The target is ribonuclease VapC from Deinococcus, or possibly one domain of it. The site is formed by two largely helical stretches, which mix hydrophobic side chains with a few charged ones. The binder is a nanobody, numbered sequentially along its chain. Every structure and binding effect described here is a computed prediction, not a measurement.

Target sequence: MIRLLLDTDTISLAVRGEGAVRRHLAATPLTELAVSSVTLMELEFGLSLKPARRAAVEAALSLWLPQVTVLDYGPQDALITAHIRVALRQQGQPTQPYDLLNAGMALARGLMLVTHNTREYERVDGLRLADWMGDTI

Starting nanobody: QVQLVESGGGLVQAGGSLRLSCAASGSTFSDLFIGWYRQAPGKQRDFLAVIFTDGFTLYADSVKGRFTISRDNAKNTAYLQMNSLKVEDTAVYYCAAQPTSEPNRYYWGQGTQVTVSS

Predicted complex (target, then binder):
């Protein structure tokens, strides 16, 4: 069913048509895709900071993004996120806390996190990653 | 103000094909994102396909490989080519438009009936 969690940067790259992101999006069943409520918050935050871009970005998303499942960030996601934060801090490699919310959800739910920021996440044990900017799976 | 008129619906036997048209007026067509949706009686309206202003397309899983969305900006028209039709494809088919210049402004056509007989 749901297999992939898309982060905010991946959505933004799809809107702009960057790299191979649109090819991967078109090749992936929409029923396998999810975004988190955290990603929705981040999208709205970015649009609120740059209201001149709102119409174009909403037009690029509005007809198809509602077909992608929205996952609510919940208690189990939060517990796993906290574990990730501790592990990274103990390795001396803290990551921006908001970036870890999607990592926690993906790990807690057994999803692959689709992100261009793979360096941020590669040290998270058990987290599966994909970067749609390249043609490689 | 964007006005959308669907055409090309009708009765077709299972396994057959139909091509739907969505003619647009009242705005610059090249600035429209165009989508196709359908609604069977008693069901919610289902997304089928979208075509971006630059030609990029996405499809619902249920129609991928069978349906093709396209656009002809010179004719101010979008199309939905439907192949390998099944009885469960029976519905009213709607086109929708979202202009790049108008946030939260969806425009809908009146719909065209497609009936697939076994």
């Amino acid at each position: 069913m749901i297999r992939l969690l898309l982060d905010t940067d991946t959505i933004s790259l799809a809107v702009r048509g960057e790299g191979a992101v649109r090819r991967h999006l078109a090749a992936t069943p929409l029923t396998e895709l999810a975004v988190s409520s955290v990603t929705l918050m981040e999208l709205e935050f970015g649009l609120s900071l740059k209201p001149a871009r709102r119409a174009a970005v909403e037009a690029a998303l509005s007809l198809w993004l509602p077909q992608v499942t929205v996952l609510d960030y919940g208690p189990q996601d939060a517990l796993i996120t906290a574990h990730i934060r501790v592990a990274l801090r103990q390795q001396g490699q803290p990551t921006q806390p908001y970036d870890l919310l999607n990592a926690g959800m993906a790990l807690a739910r057994g999803l692959m996190l689709v992100t261009h920021n793979t360096r941020e996440y590669e040290r998270v044990d058990g987290l599966r990653l994909a970067d749609w900017m390249g043609d490689t799976i | 103000q964007v006005q959308l008129v669907e055409s090309g619906g009708g009765l077709v036997q299972a396994g057959g094909s139909l091509r739907l048209s969505c003619a647009a007026s009242g705005s610059t067509f090249s600035d429209l994102f165009i989508g196709w949706y359908r609604q069977a009686p008693g069901k919610q309206r289902d997304f089928l396909a979208v075509i971006f202003t630059d030609g990029f397309t996405l499809y619902a899983d249920s129609v991928k490989g069978r349906f093709t969305i396209s656009r002809d900006n010179a004719k101010n028209t979008a199309y939905l080519q439907m192949n390998s039709l099944k009885v469960e494809d029976t519905a009213v088919y709607y086109c929708a438009a979202q202009p790049t210049s108008e946030p939260n402004r969806y425009y809908w056509g009146q719909g065209t009936q497609v009936t697939v007989s076994s």

In the starting model, the nanobody's Phe47, Val50 and Leu58 gather around the target's Trp64, while its Asp54 forms a salt bridge with target Arg22. CDR3 lies along the helix that carries target Ala55 and Ala59. Each design below edits the baseline, meaning the best design so far, and is compared with it. All edits are to the nanobody.

We begin with p.Val50Trp and p.Leu58Pro in CDR2, together with p.Pro99Leu and p.Thr100Lys in CDR3. Val50 rests against target Leu63 and Trp64, and Leu58 against Leu25, Ala26 and Trp64; the CDR3 pair only graze the target around Ala59. This design is a far poorer predicted binder, with no reliable placement on the target. Tryptophan may crowd the hydrophobic patch and proline may distort the strand, but the edits cannot be judged separately.

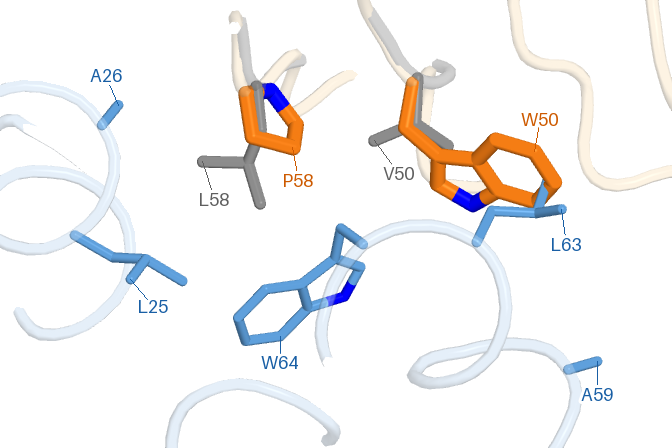
The edits p.Leu58Pro and p.Val50Trp, overlaid on the baseline's pose near target Leu25, Leu63 and Trp64, with old side chains gray, new ones orange and target residues blue. In every panel, a dashed line is a polar contact in that particular model; only those that persist from model to model count as bonds in the text.

The edit p.Arg105Gly replaces a CDR3 arginine that has no lasting contact with the target. It is predicted to strengthen binding and enters the baseline. Glycine makes no steady contact either, and the nanobody's Gln98 and Tyr106 lose their packing against Leu63 and Ser62, respectively. The contacts do not explain the gain; perhaps glycine lets the loop adopt an easier conformation.

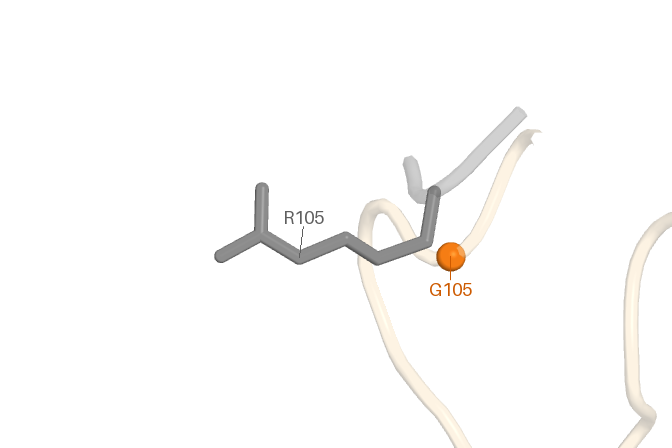
The edit p.Arg105Gly, with no target residue near enough to be drawn.

Next, p.Phe52Tyr adds a hydroxyl to a CDR2 ring that lies against target Arg22 and Trp64. The result is a poorer predicted binder, so phenylalanine stays. Tyrosine keeps those contacts, adds packing against Ala60, and hydrogen bonds to Trp64 and the Ala60 backbone. Extra bonds need not pay: burying a hydroxyl means stripping away its water, a cost that may outweigh them here.

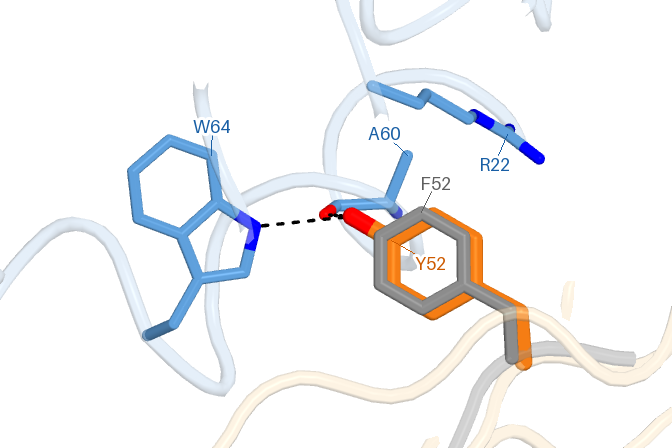
The edit p.Phe52Tyr beside target Arg22, Ala60 and Trp64.

In CDR3, p.Pro103Tyr exchanges a proline that sits against target Ala55. Predicted binding weakens, and the edit is dropped. Tyrosine only brushes Ala55 and Glu58, and the backbone hydrogen bond between nanobody Thr100 and target Ala56 disappears. The large ring probably shifts the loop without finding a surface to rest on.

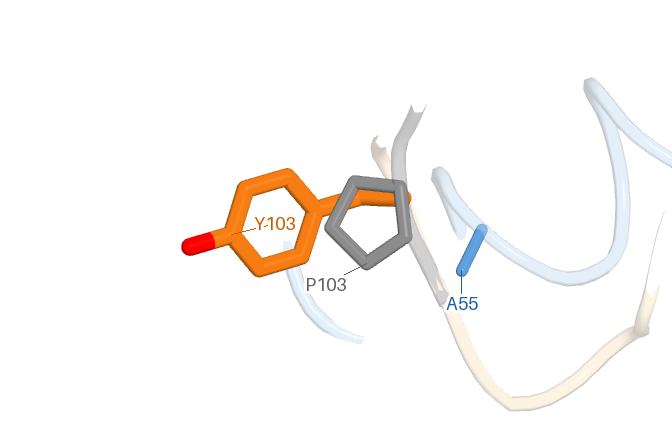
The edit p.Pro103Tyr next to target Ala55.

Another design combines p.Phe56Tyr, p.Tyr59Lys, p.Pro103Thr and p.Tyr106Arg. In the baseline, Phe56 covers target Arg22 and Ala26, Tyr59 skims Leu30, Pro103 meets Ala55, and Tyr106 leans on Leu63. Together the edits are predicted to weaken binding greatly, and the modelled complex becomes uncertain. Bringing charged side chains toward two target leucines is a plausible cause, though no edit is isolated.

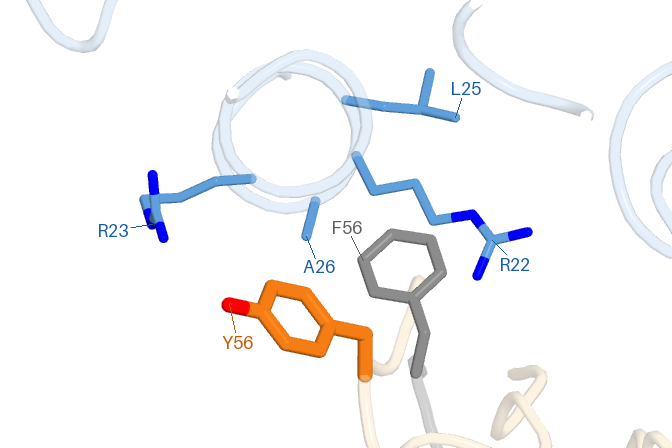
The edit p.Phe56Tyr with target Arg22, Arg23, Leu25 and Ala26.

Now take p.Ile34His, at a CDR1 residue that has only marginal contact with target Leu63. This design is a much poorer predicted binder. Histidine touches Leu63 just as lightly, so the interface offers no explanation. This position usually points into a nanobody's core, where a polar ring could unsettle the support for the binding loops.

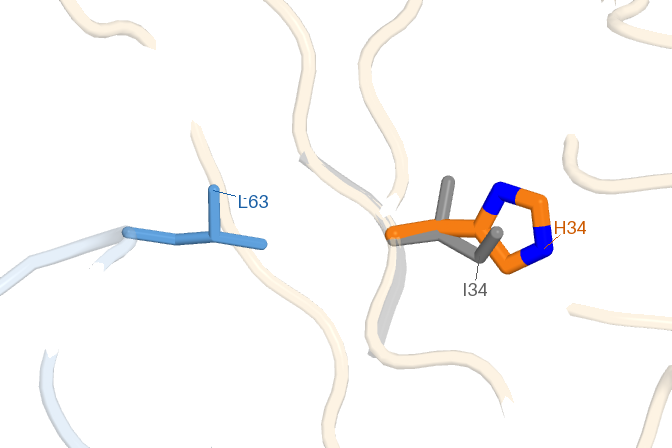
The edit p.Ile34His near target Leu63.

With p.Phe56Ala, the CDR2 ring that lies over target Arg22 and Ala26 is cut back to a methyl group. Predicted binding weakens sharply, and no dependable pose emerges. Because the edit stands alone, it suggests that position 56 supplies an important interaction with this helix, one that alanine is too small to provide.

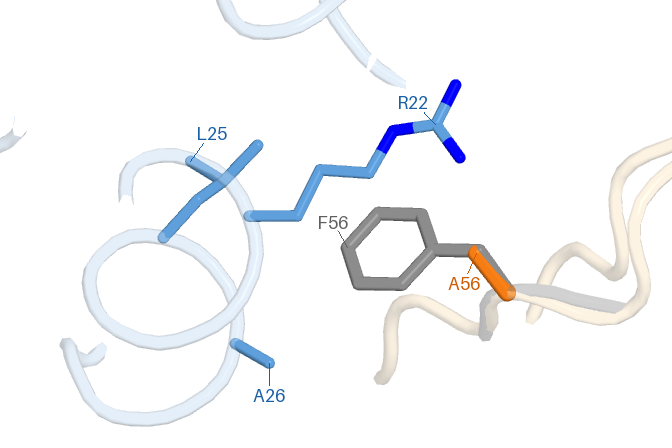
The edit p.Phe56Ala, overlaid on the baseline's pose beside target Arg22, Leu25 and Ala26.

The CDR1 edit p.Phe33Ser replaces a ring that presses on target Ala59 and Ala60. It gives a far poorer predicted binder, again without a trustworthy pose. Alanines on a helix present a low, nonpolar surface, which a small polar serine probably covers badly.

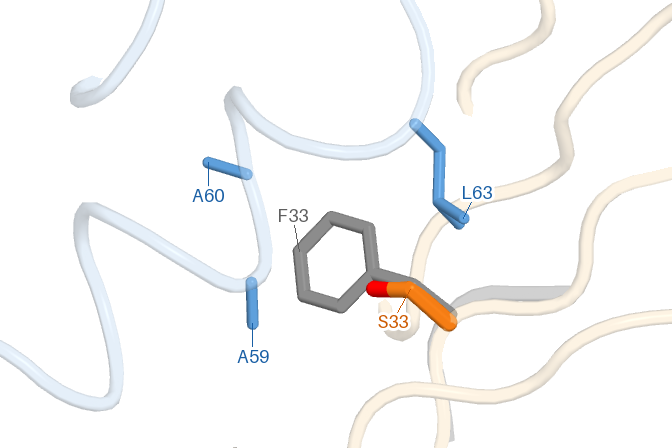
The edit p.Phe33Ser with target Ala59, Ala60 and Leu63.

At the same position, p.Phe33Val puts a branched side chain in place of the ring on Ala59 and Ala60. This design is a better predicted binder and becomes the baseline. Valine packs against Ala59 and Leu63. Around it, nanobody Phe52 trades Arg22 for Ala60, Gln98 reaches Glu58, and Thr100 settles on Ala59, although the hydrogen bonds from Gln98 to Ser62 and from Thr100 to Ala56 are lost. Read alongside serine, this suggests that position 33 needs hydrophobic character, and that a compact group lets its neighbours approach the helix.

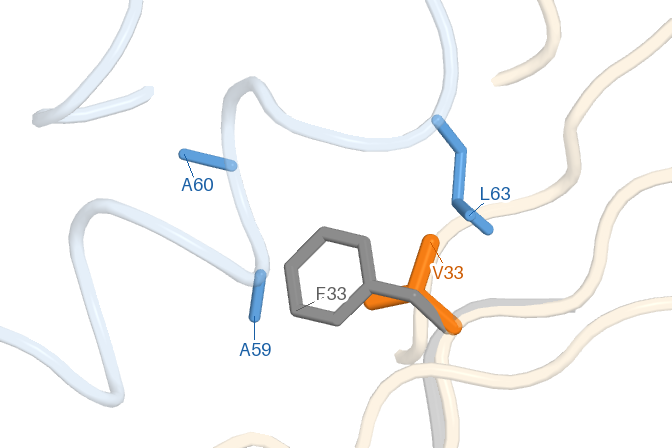
The edit p.Phe33Val with target Ala59, Ala60 and Leu63.

Consider p.Val33Ile, p.Tyr59Thr, p.Glu102Arg and p.Pro103Ser together. Val33 contacts target Ala59 and Leu63, and Pro103 now contacts Arg54 and Ala55; Tyr59 grazes Leu30, while Glu102 grazes Ala55 and Glu58. The combination is predicted to weaken binding substantially and is set aside. Isoleucine keeps valine's partners, threonine loses touch, arginine stays peripheral, and serine adds Glu58. Elsewhere, nanobody Gln98 regains its bond to Ser62 but leaves Glu58, Phe47 comes off Leu63, and Val50 comes off Trp64. That loosening of the hydrophobic centre may explain the loss, whichever edit causes it.

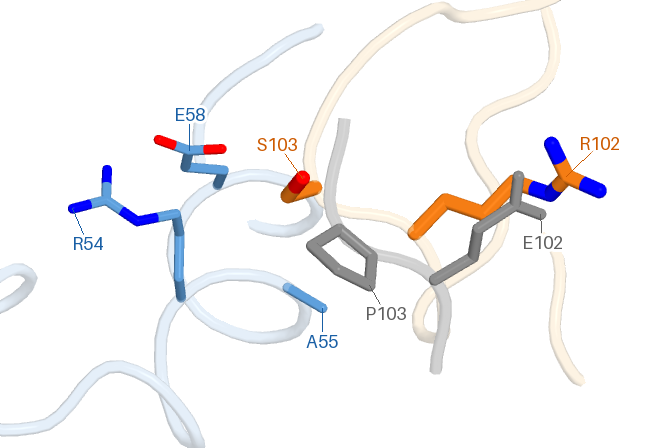
The edits p.Pro103Ser and p.Glu102Arg near target Arg54, Ala55 and Glu58.

A design confined to CDR3 carries p.Gln98Glu, p.Ser101Ile, p.Glu102Asp and p.Asn104Tyr. Gln98 lies against target Glu58, Ala59 and Leu63, Asn104 has a backbone hydrogen bond with Glu58, and the other two sit loosely by Ala55. The outcome is a much poorer predicted binder. The new Glu98 hydrogen bonds to Ser62 but brings its negative charge close to target Glu58. Tyr104 makes no steady contact, and positions 101 and 102 remain marginal. Repulsion and the lost Glu58 bond are likely contributors, apparently outweighing some contacts gained elsewhere.

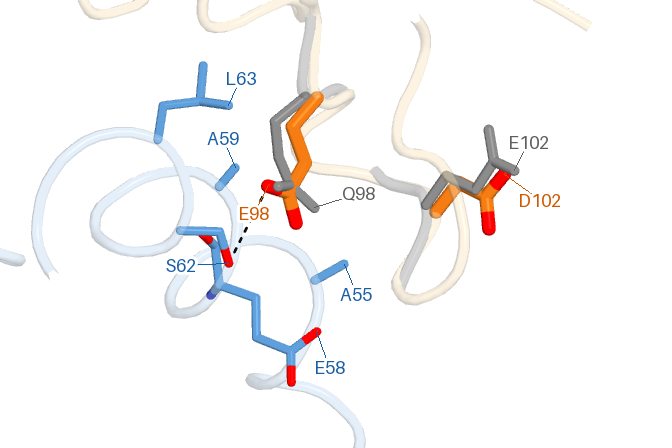
The edits p.Gln98Glu and p.Glu102Asp with target Ala55, Glu58, Ala59, Ser62 and Leu63.

Next come p.Phe52Met, p.Gln98Lys, p.Pro103Ser and p.Tyr106Ile. Beforehand, Phe52 touches target Ala60 and Trp64, Gln98 touches Glu58, Ala59 and Leu63, Pro103 touches Arg54 and Ala55, and Tyr106 touches Leu63. The set is predicted to strengthen binding, and all of it joins the baseline. Met52 keeps Ala60, Ile106 keeps Leu63, Ser103 barely reaches the helix, and Lys98 lies along Glu58, Ala59 and Ser62. Nanobody Thr100 recovers its backbone bond to Ala56, while Val33 leaves Leu63 and Asn104 loses its bond to Glu58. A positive charge plausibly suits the neighbourhood of Glu58, but no salt bridge appears, and the credit belongs to the group.

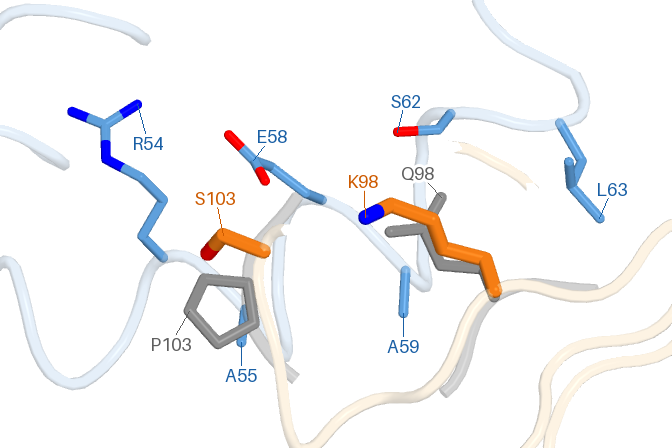
The edits p.Gln98Lys and p.Pro103Ser along target Arg54, Ala55, Glu58, Ala59, Ser62 and Leu63.

The edits p.Phe56Trp, p.Leu58Glu, p.Ser101Tyr and p.Ser103Thr span CDR2 and CDR3. Phe56 and Leu58 share target Leu25 and Ala26, with Phe56 also on Arg22 and Leu58 on Trp64; both serines make only glancing contact around Ala55. Predicted binding is far weaker, with no convincing pose, so the baseline holds. A carboxylate facing Leu25 and Trp64 is a natural suspect, although the bulkier rings could also interfere.

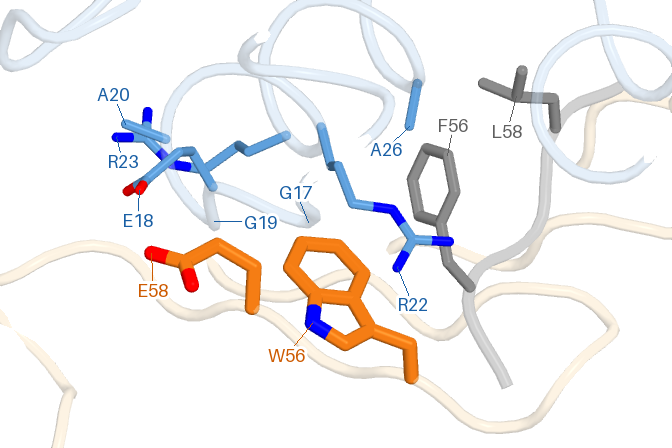
The edits p.Phe56Trp and p.Leu58Glu near target Glu18, Arg22, Arg23 and Ala26.

Another set is p.Ile34Leu, p.Phe56Asp, p.Leu58Ile and p.Tyr59Leu. Phe56 and Leu58 again start on the surface formed by target Arg22, Leu25, Ala26 and Trp64, while Ile34 and Tyr59 skim Leu63 and Leu30, respectively. Predicted binding is essentially unchanged, and the edits are not carried forward. Asp56 forms a salt bridge with Arg22, Ile58 contacts Leu25, Leu30 and Trp64, and both new leucines stay marginal. Nanobody Met52 also picks up Arg22, and Asp61 and Lys64 gain contacts at Leu30 and Thr28. Unlike alanine, aspartate may make up for the missing ring through charge pairing, though its companions could be helping.

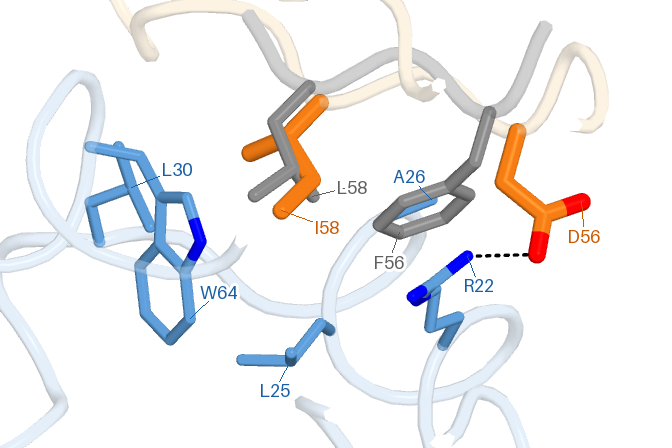
The edits p.Leu58Ile and p.Phe56Asp with target Arg22, Leu25, Ala26, Leu30 and Trp64.

The edit p.Ser103Asn lengthens a CDR3 side chain that just reaches target Arg54, Ala55 and Glu58. The design is neither a better nor a poorer predicted binder, and serine stays. Asparagine packs against Ala55 and hydrogen bonds to its backbone. At the edge of an interface, such a bond probably does little more than replace one to water.

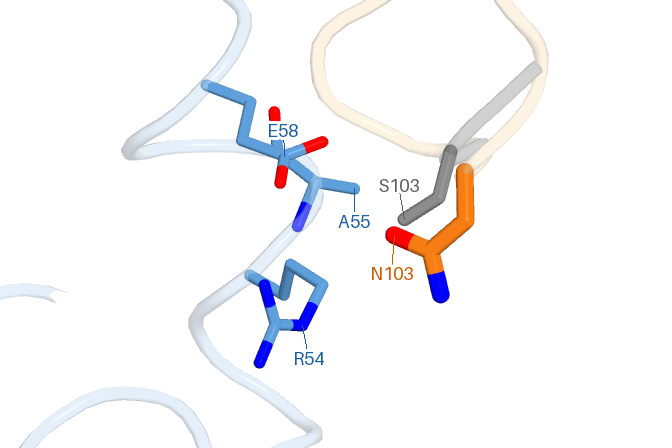
The edit p.Ser103Asn beside target Arg54, Ala55 and Glu58.

The best design overall therefore carries p.Phe33Val, p.Phe52Met, p.Gln98Lys, p.Pro103Ser, p.Arg105Gly and p.Tyr106Ile. It is a far better predicted binder than the start, and its interface is modelled with confidence.

Final nanobody: QVQLVESGGGLVQAGGSLRLSCAASGSTFSDLVIGWYRQAPGKQRDFLAVIMTDGFTLYADSVKGRFTISRDNAKNTAYLQMNSLKVEDTAVYYCAAKPTSESNGIYWGQGTQVTVSS

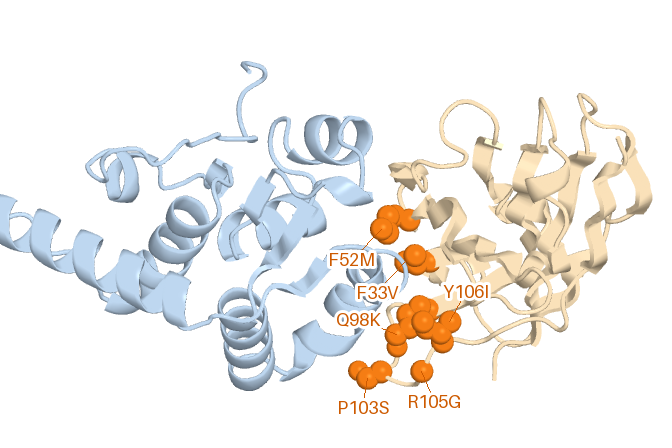
The whole final complex, with the target pale blue, the nanobody pale orange and side chains that differ from the start as orange spheres.

For this target, the predictions favor hydrophobic cover over Leu25, Leu30, Leu63 and Trp64, supplied by the nanobody's Phe47, Val50, Leu58 and Ile106. They favor compact valine at position 33 against Ala59, and accommodate methionine at 52 against Ala60. Target Arg22 pairs with nanobody Asp54 and seems to need a partner at 56 too, either phenylalanine or, in the right company, aspartate. Lysine at 98 appears to suit target Glu58. Nanobody Tyr37, Asp61, Lys64 and Thr100 hydrogen bond to the target's backbone, though none is tested alone. Away from direct packing, the predictions favor glycine at 105 and a nonpolar residue at 34.

They disfavor serine at 33, histidine at 34, alanine at 56, and tyrosine at 52 or 103. Less certainly, since the evidence comes from combined edits, they argue against an acid at 98, proline or glutamate at 58, and crowding or charging the hydrophobic patch.